Designing a Helical Minibinder for Ribosome-Recycling Factor

A leucine stands exposed on the first helix of bacterial ribosome-recycling factor, one turn from a pair of aspartates, on a surface rich in acidic side chains. This protein, which helps release ribosomes from messenger RNA after translation, is the target of a 66-residue minibinder built from two helices.

Target sequence: MNEREFLDDLSLKMLASVEHLSSELSSMRTNRAHAGLVSGLNIDYFGSSMKLSELGQISVSDGTMILIQLWDKSAVEMVSKEIESSDIGINPSIDGDTIRLVVPPLNEERRIELVKIVKKKSEDAKISIRNVRRNAMDEVKDLEKKGELSQDDSRRIQSDIQKNTDESIEEISQIAQNKENELMEV

Starting binder sequence: SRERRAAEIQALIRRIRRIRELIIRLSARARSSSGSGGKRRKLIQKIERLKKRLQRLLAELIKVMQ

Here is the predicted structure of the unmutated complex.
């Protein structure tokens, strides 16, 4: 086994779980307007499903308004209608070449509900990390049992697996905490 | 709060460093690869995805620091 490549591939798998959580939480509605609320929204653009971020520039004004400037100016009305038909719960308005989304504040009941969702998604991400760790640990122990890794090498690699695991869990916890704080911001 | 913002900045710095280090190591592996062309191509695709994520994290860090 190539130890460096094994640990790099492990890091890549764990990072994928962390970044998947980050992506899911970025699309969740909060009191603050930011591009992540809409950037991954799938739009039917002339028969092709495209992300909104691929169709134009997304910016934020005044912390409560999302501004979308499409590369294809002729599509403003069509894309605005697609956004209106989506599940984001915000009615767009058109100002010239710009689509405007005003983000209304969340009530307390909805904020509490979303915090529960954040906690659930965070735990699912941690489970994914633990599965990656378990599979990696099993592989290393199997190679040691077969005599393909020394006991010393096996111990060192297992320590590095655990270190990657601890770092990934901490990142997940921080991402979740930041989102919970954002949701509870008045 | 200053404490909450400092924690956000430190978490972003750690994520950026982790991704940057991984990009460096995977890039070195791709350059020295004597394996099949398919493995190298997949590795380059992974590197490109990481570079895009790094750019987004750097932009987020700059925003939080303002």
């Amino acid at each position: 086994m190539n130890e460096r490549e094994f640990l790099d591939d492990l890091s890549l798998k764990m990072l994928a779980s962390v970044e998947h959580l980050s992506s899911e939480l970025s699309s969740m509605r909060t009191n603050r307007a930011h591009a992540g609320l809409v950037s991954g929204l799938n739009i039917d653009y002339f028969g092709s499903s495209m992300k909104l971020s691929e169709l134009g520039q997304i910016s934020v004004s005044d912390g409560t308004m999302i501004l979308i400037q499409l590369w294809d100016k002729s599509a403003v009305e069509m894309v605005s209608k697609e956004i209106e038909s989506s599940d984001i719960g915000i009615n767009p308005s058109i100002d010239g070449d710009t689509i405007r989304l005003v983000v209304p504040p969340l009530n307390e009941e909805r904020r509490i509900e979303l915090v529960k969702i954040v906690k659930k998604k965070s735990e699912d991400a941690k489970i994914s990390i633990r599965n990656v760790r378990r599979n990696a640990m099993d592989e290393v122990k199997d190679l040691e049992k077969k005599g393909e890794l020394s006991q010393d090498d096996s111990r060192r690699i297992q320590s590095d697996i655990q270190k990657n695991t601890d770092e990934s869990i901490e990142e997940i916890s921080q991402i979740a905490q930041n989102k919970e704080n954002e949701l509870m911001e008045v | 709060s200053r404490e909450r913002r400092a924690a956000e900045i430190q978490a972003l710095i750690r994520r950026i460093r982790r991704i940057r280090e991984l990009i460096i190591r995977l890039s070195a592996r791709a350059r020295s690869s004597s394996g099949s062309g398919g493995k190298r191509r997949k590795l380059i695709q992974k590197i490109e995805r990481l570079k895009k994520r790094l750019q987004r994290l750097l932009a987020e860090l700059i925003k939080v620091m303002q």

All structures and effects described here come from computational prediction, and no binding was measured. Edits are always made in the binder, and the residues they contact belong to the target. Each mutant is built on, and compared with, the running best.

(1) L22Q and L50G replace leucines that both rest on target Leu12, with binder Leu22 also meeting target Asp8. The mutant underperforms in silico. It has no reliable placement, plausibly because a polar amide and a glycine leave Leu12 without nonpolar cover.

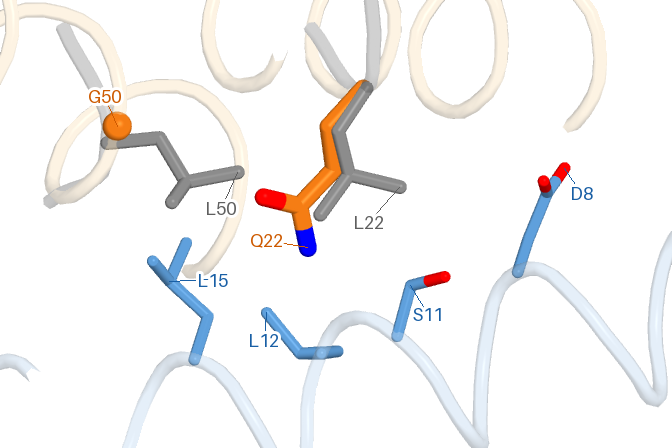
L22Q and L50G overlaid on the earlier pose near target Asp8 and Leu12, with old side chains gray, new ones orange and target residues blue. The close-ups each come from a single predicted structure, whose polar contacts are dashed; the discussion ignores those that don't recur across predictions.

(2) A7Y, R18H and I19R alter an alanine grazing target Gln174, an arginine bonded to Ser168 and Glu171, and an isoleucine lying against Leu15. The combination is computed to be unfavorable. Its docking is uncertain; histidine may be too short for the salt bridge, and arginine too polar for Leu15.

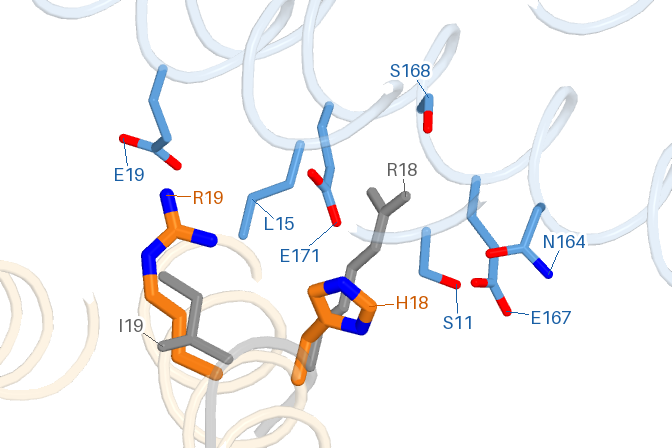
R18H and I19R overlaid on the earlier pose near target Leu15, Ser168 and Glu171.

(3) L22Q, R25G and L26S remove side chains gathered around target Asp8: binder Leu22 also covers Leu12, Arg25 supplies a salt bridge, and Leu26 only brushes the aspartate. This mutant underperforms in silico. No dependable complex emerges, perhaps because packing and charge pairing disappear together.

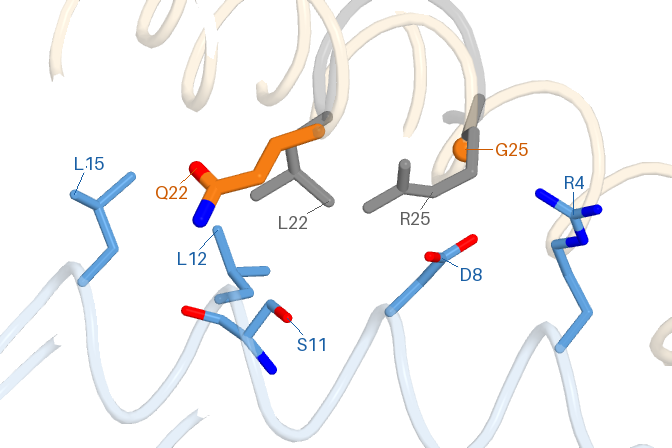
L22Q and R25G overlaid on the earlier pose near target Arg4, Asp8 and Leu12.

(4) R18N and R29Y exchange arginines that pair with target Glu171 and Asp9, respectively; the latter also bonds to the Glu5 backbone. The computed effect is unfavorable. The binder's position becomes uncertain, suggesting that neutral side chains serve these acids poorly.

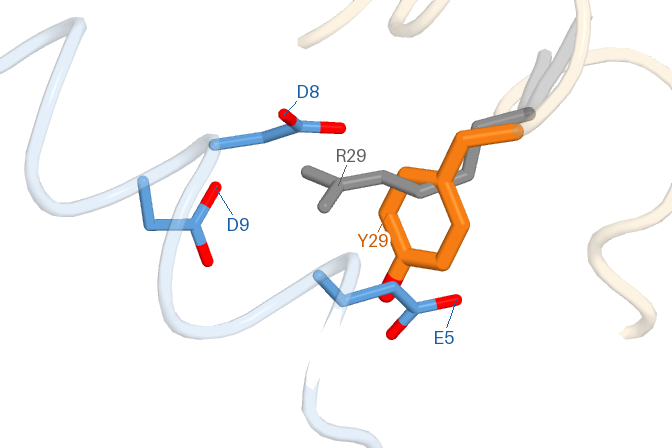
R29Y overlaid on the earlier pose near target Glu5, Asp8 and Asp9.

(5) R14K, K46D and K63D change an arginine skimming target Glu170, a lysine against Leu12, and a lysine with no stable partner. The mutant outperforms the start in silico by a wide margin, and all three edits are carried forward. Binder Lys14 forms a salt bridge with Glu170, Asp46 still meets Leu12, and Asp63 approaches target Arg32 and His34. The new bridge may help, as may trimming the binder's excess positive charge, but the contributions cannot be separated.

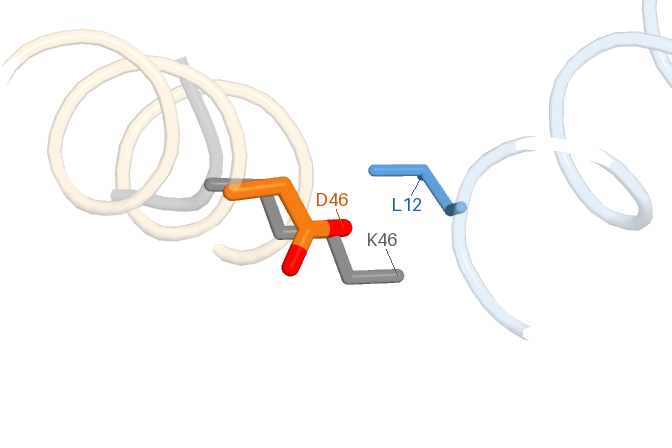
K46D beside target Leu12.

(6) R4F, R25Q and L26A affect binder residues contacting target Asn181, Asp8 and Leu12, respectively. In silico, the mutant underperforms severely. It lacks a credible pose, possibly because glutamine cannot replace the Asp8 salt bridge and alanine covers less of Leu12.

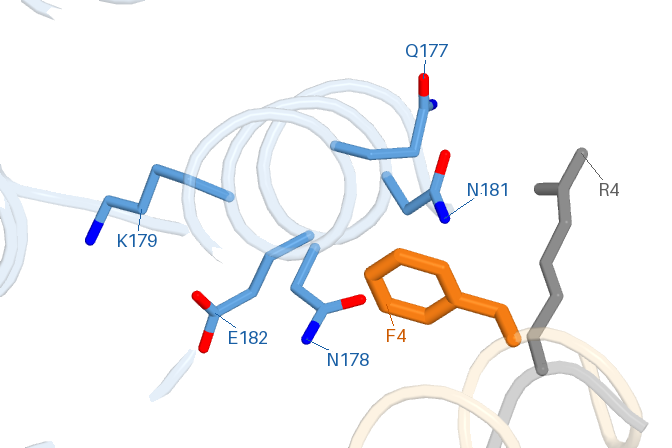
R4F overlaid on the earlier pose near target Asn178, Asn181 and Glu182.

(7) L22F and R53N replace the leucine over target Asp8, Ser11 and Leu12 and an arginine paired with Glu19. The pair is computed to be favorable and joins the running best. Binder Phe22 extends to target Leu15, while Asn53 stays against Glu19 and binder Arg56 takes over the salt bridge, also bonding to Ser22. Broader packing and this handover may outweigh contacts lost at target Asn164, Glu171 and Gln174.

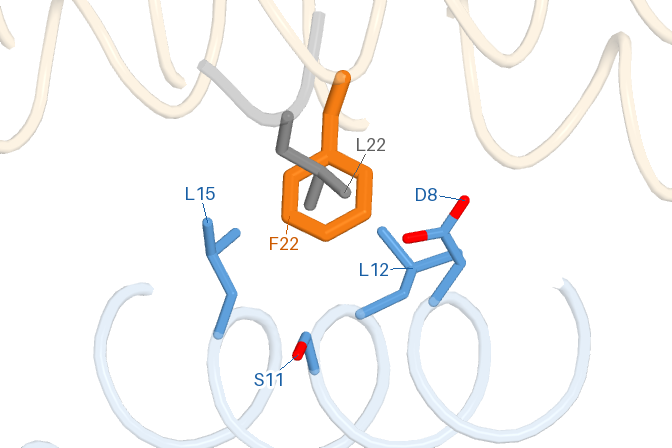
L22F among target Asp8, Ser11, Leu12 and Leu15.

(8) R4N, R18F and L57M change an arginine grazing target Asn181, another lying on Leu15 and paired with Glu171, and a leucine skirting Glu19 and Ser22. The result is computed to be strongly unfavorable. The placement is unreliable, and loss of the charge facing Glu171 is a likely contributor.

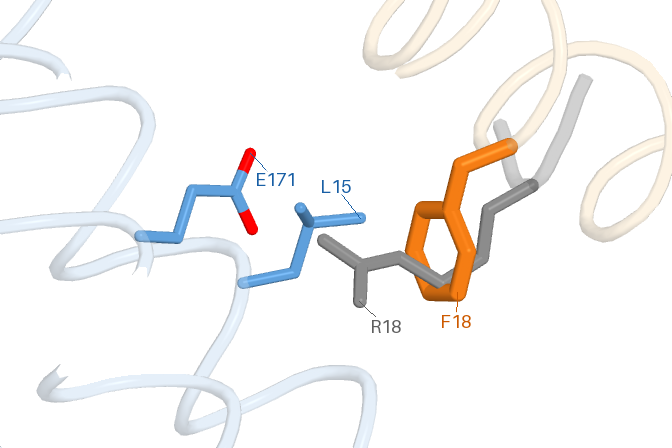
R18F near target Leu15 and Glu171.

(9) R4N, R49E and R56N replace arginines lightly touching target Asn181 and Ala16, and the one engaging Glu19, Ser22 and Ser23. The mutant underperforms the running best in silico. Binder Asn4 still grazes Asn181, but Glu49 and Asn56 find no lasting partners. A new bridge from binder Arg29 to target Asp8 apparently fails to compensate for the lost Arg56 network.

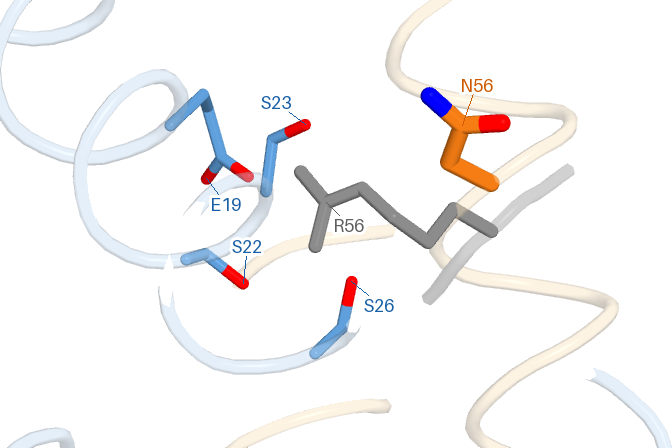
R56N near target Glu19, Ser22, Ser23 and Ser26.

(10) F22A, R49P and D63L alter the ring covering target Leu12 and Leu15, and residues at the margins of Ala16 and His34. Computation rates the mutant unfavorable. Binder Ala22 only skims Leu15 and Ile19 loses it, although Leu63 gains target Ala35. Thinner nonpolar packing is a plausible cause, and Pro49, which has no partner, may strain its helix.

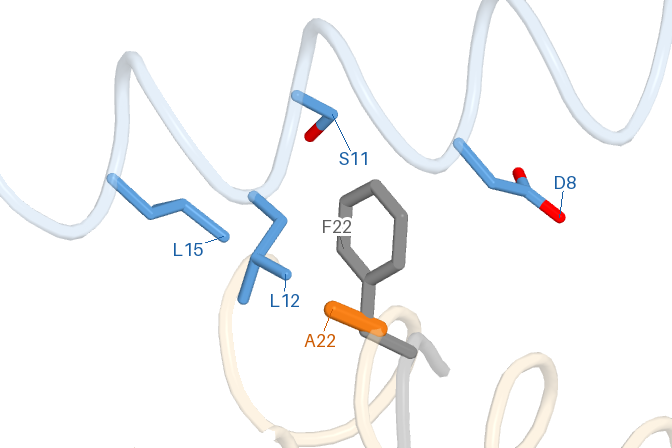
F22A near target Asp8, Ser11, Leu12 and Leu15.

(11) E8L, E60P and D63P replace acids in light contact with target Asn178, with Ser22 and Ser26, and with His34, respectively. The computed effect is heavily unfavorable. Binder Leu8 settles against Asn178, but neither proline engages the target, and binder Arg18 leaves Leu15. The prolines probably disrupt the second helix, since they cannot donate backbone hydrogen bonds.

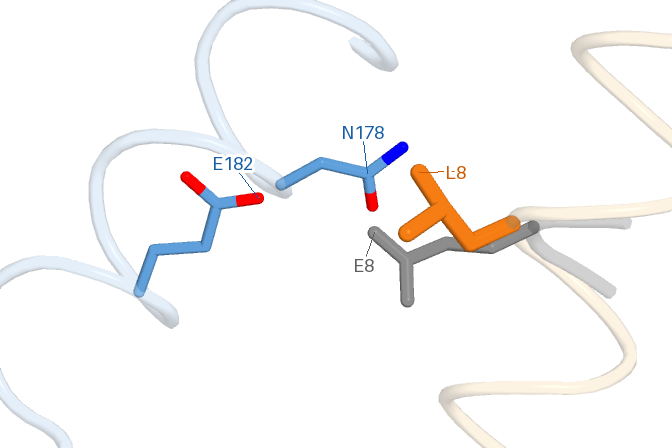
E8L near target Asn178 and Glu182.

(12) F22L and R25E change the ring over the target's leucines and the arginine paired with Asp8. The mutant underperforms sharply in silico. It has no trustworthy pose. Because earlier running bests carried leucine at binder position 22, suspicion falls on placing a negative charge opposite Asp8.

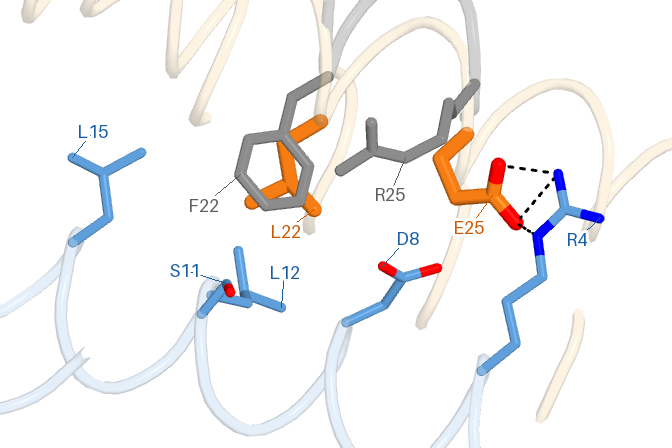
F22L and R25E near target Arg4, Asp8, Leu12 and Leu15.

(13) E8K and R18W replace the glutamate brushing target Asn178 and the arginine spanning Leu15 and Glu171. Together they are computed to be very unfavorable. Binder Lys8 pairs with target Glu182 but sits near the like-charged Arg32, while Trp18 keeps Leu15 without the Glu171 bridge. Binder Ile19 also loses Leu15, so both charge mismatch and disturbed packing may contribute.

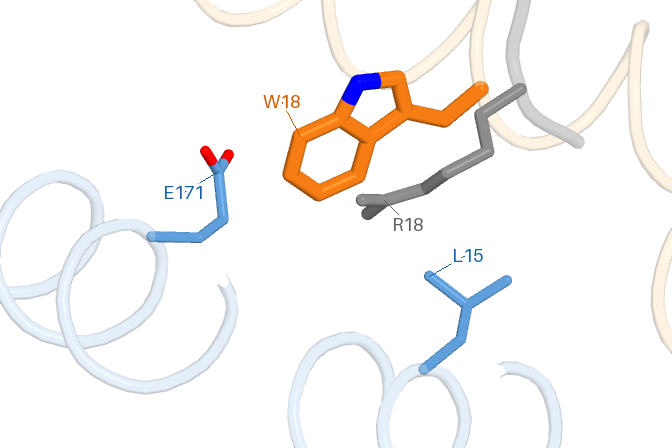
R18W beside target Leu15 and Glu171.

(14) R56A, L57H and E60Y alter the arginine bonded to target Glu19 and Ser22 and two residues at the fringe of that patch. In silico, this mutant underperforms by a large margin. Binder Ala56 loses contact, His57 hydrogen-bonds to Glu19, and Tyr60 grazes target Arg32, His34 and Glu182. Histidine seems an inadequate substitute for the arginine, and binder Arg18 and Ile19 also slip off Leu15.

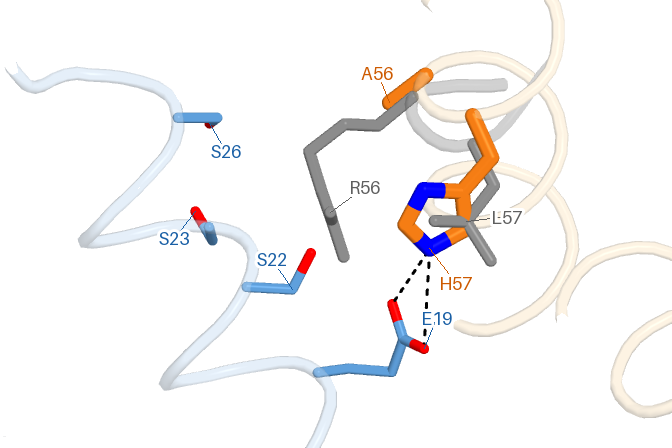
R56A and L57H near target Glu19, Ser22, Ser23 and Ser26.

(15) R15N, L50M and R56N replace both arginines bonded to target Glu19 and Ser22, along with a leucine on Leu12. The outcome is computed to be markedly unfavorable. No convincing arrangement is found, perhaps because Glu19 loses its positive partners simultaneously.

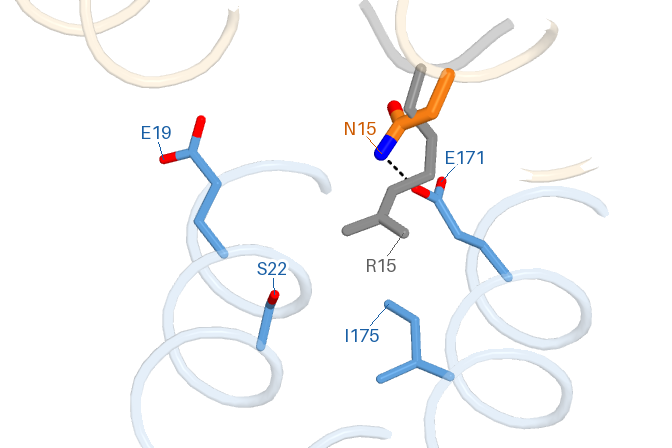
R15N near target Glu19, Ser22, Glu171 and Ile175.

(16) R15Y, L50K and N53D change an arginine contacting target Glu19, Ser22 and Ile175, the leucine on Leu12, and the asparagine against Glu19. The mutant greatly underperforms in silico. Its pose is unresolved; lysine probably suits Leu12 poorly, and aspartate may repel Glu19.

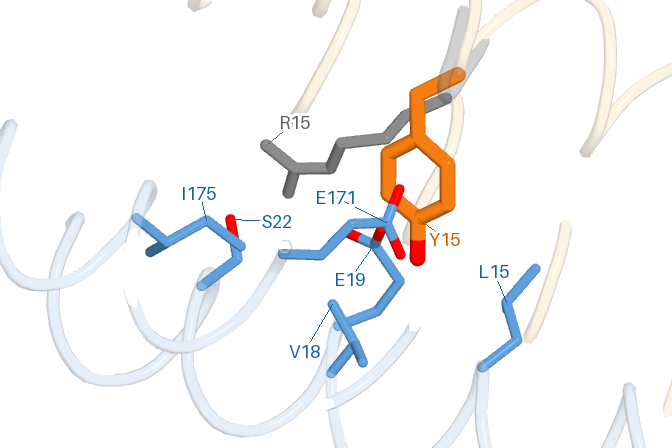
R15Y overlaid on the earlier pose near target Val18, Glu19, Ser22 and Ile175.

(17) R4S and R15K replace the arginines near target Asn181 and Glu19, respectively. These edits are computed to be highly unfavorable. Binder Ser4 makes no stable contact, Lys15 shifts to target Glu171, and neighboring binder residues lose packing on Leu15 and Glu19. Retaining the charge at position 15 is apparently not enough to hold this arrangement.

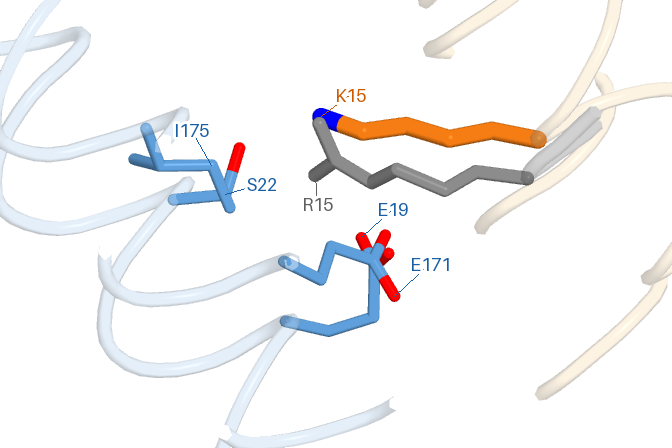
R15K near target Glu19, Ser22, Glu171 and Ile175.

(18) R15L, F22L and N53A change the arginine bonded to target Glu19 and Ser22, the ring over Leu12 and Leu15, and the asparagine against Glu19. The mutant outperforms the running best in silico, and all three edits are kept. Binder Leu15 packs against target Val18, Leu22 preserves the ring's contacts, and Ala53 still meets Glu19. Binder Ala7 and Arg18 gain hydrogen bonds to target Asn178 and Asn164. Nonpolar contact with Val18 may repay the lost salt bridge, since binder Arg56 still pairs with Glu19, though no edit is isolated.

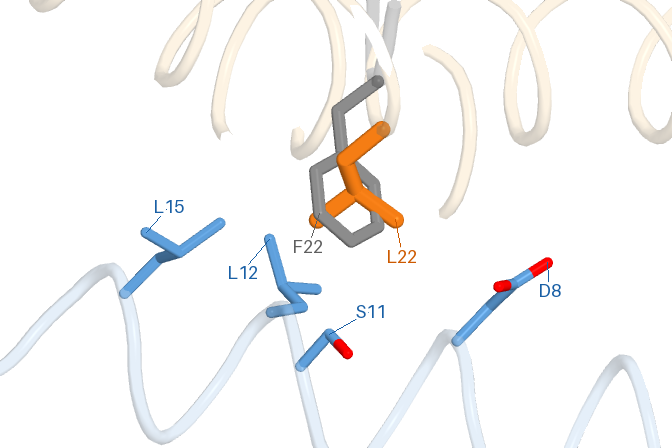
F22L among target Asp8, Ser11, Leu12 and Leu15.

This last mutant is the overall best. It carries R14K, R15L, K46D, R53A and K63D, with position 22 restored to leucine. It far outperforms the start in silico, and its interface is predicted with confidence.

Final binder sequence: SRERRAAEIQALIKLIRRIRELIIRLSARARSSSGSGGKRRKLIQDIERLKKALQRLLAELIDVMQ

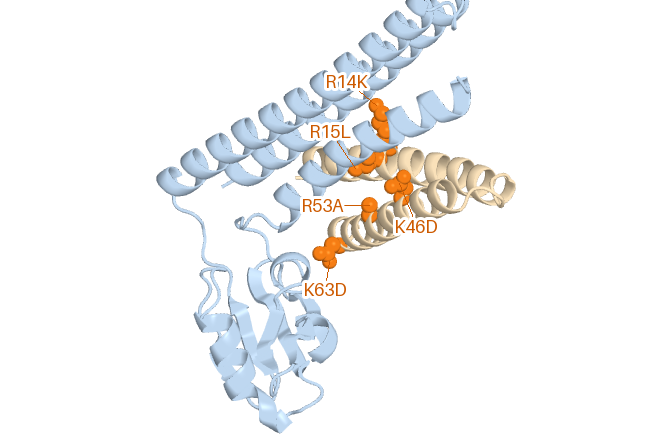
The final complex, with the target pale blue, the binder pale orange and side chains differing from the start as orange spheres.

The predictions favor a nonpolar center bordered by positive charges, although every mutant combines edits and individual preferences remain inferences. Target Leu12, Leu15 and Val18 appear best served by leucine or phenylalanine at binder position 22, leucine at 15 and 50, and isoleucine at 19. Around them, the favored binder side chains are Arg25 for target Asp8, Arg29 for Asp9, Lys14 for Glu170, Arg18 for Glu171, and Arg56 for Glu19 and the nearby serines. Binder Arg4 reaches target Asn181 and Glu185, and position 53 can be small when Arg56 is present.

Positive charge is not favored everywhere: binder Asp46 and Asp63 are accommodated, and Glu8 pairs with target Arg32. The predictions argue against small or polar replacements at binder positions 22 and 50, acids facing target Asp8 or Glu19, removal of binder Arg18, Arg25 or Arg56, and prolines within the second helix.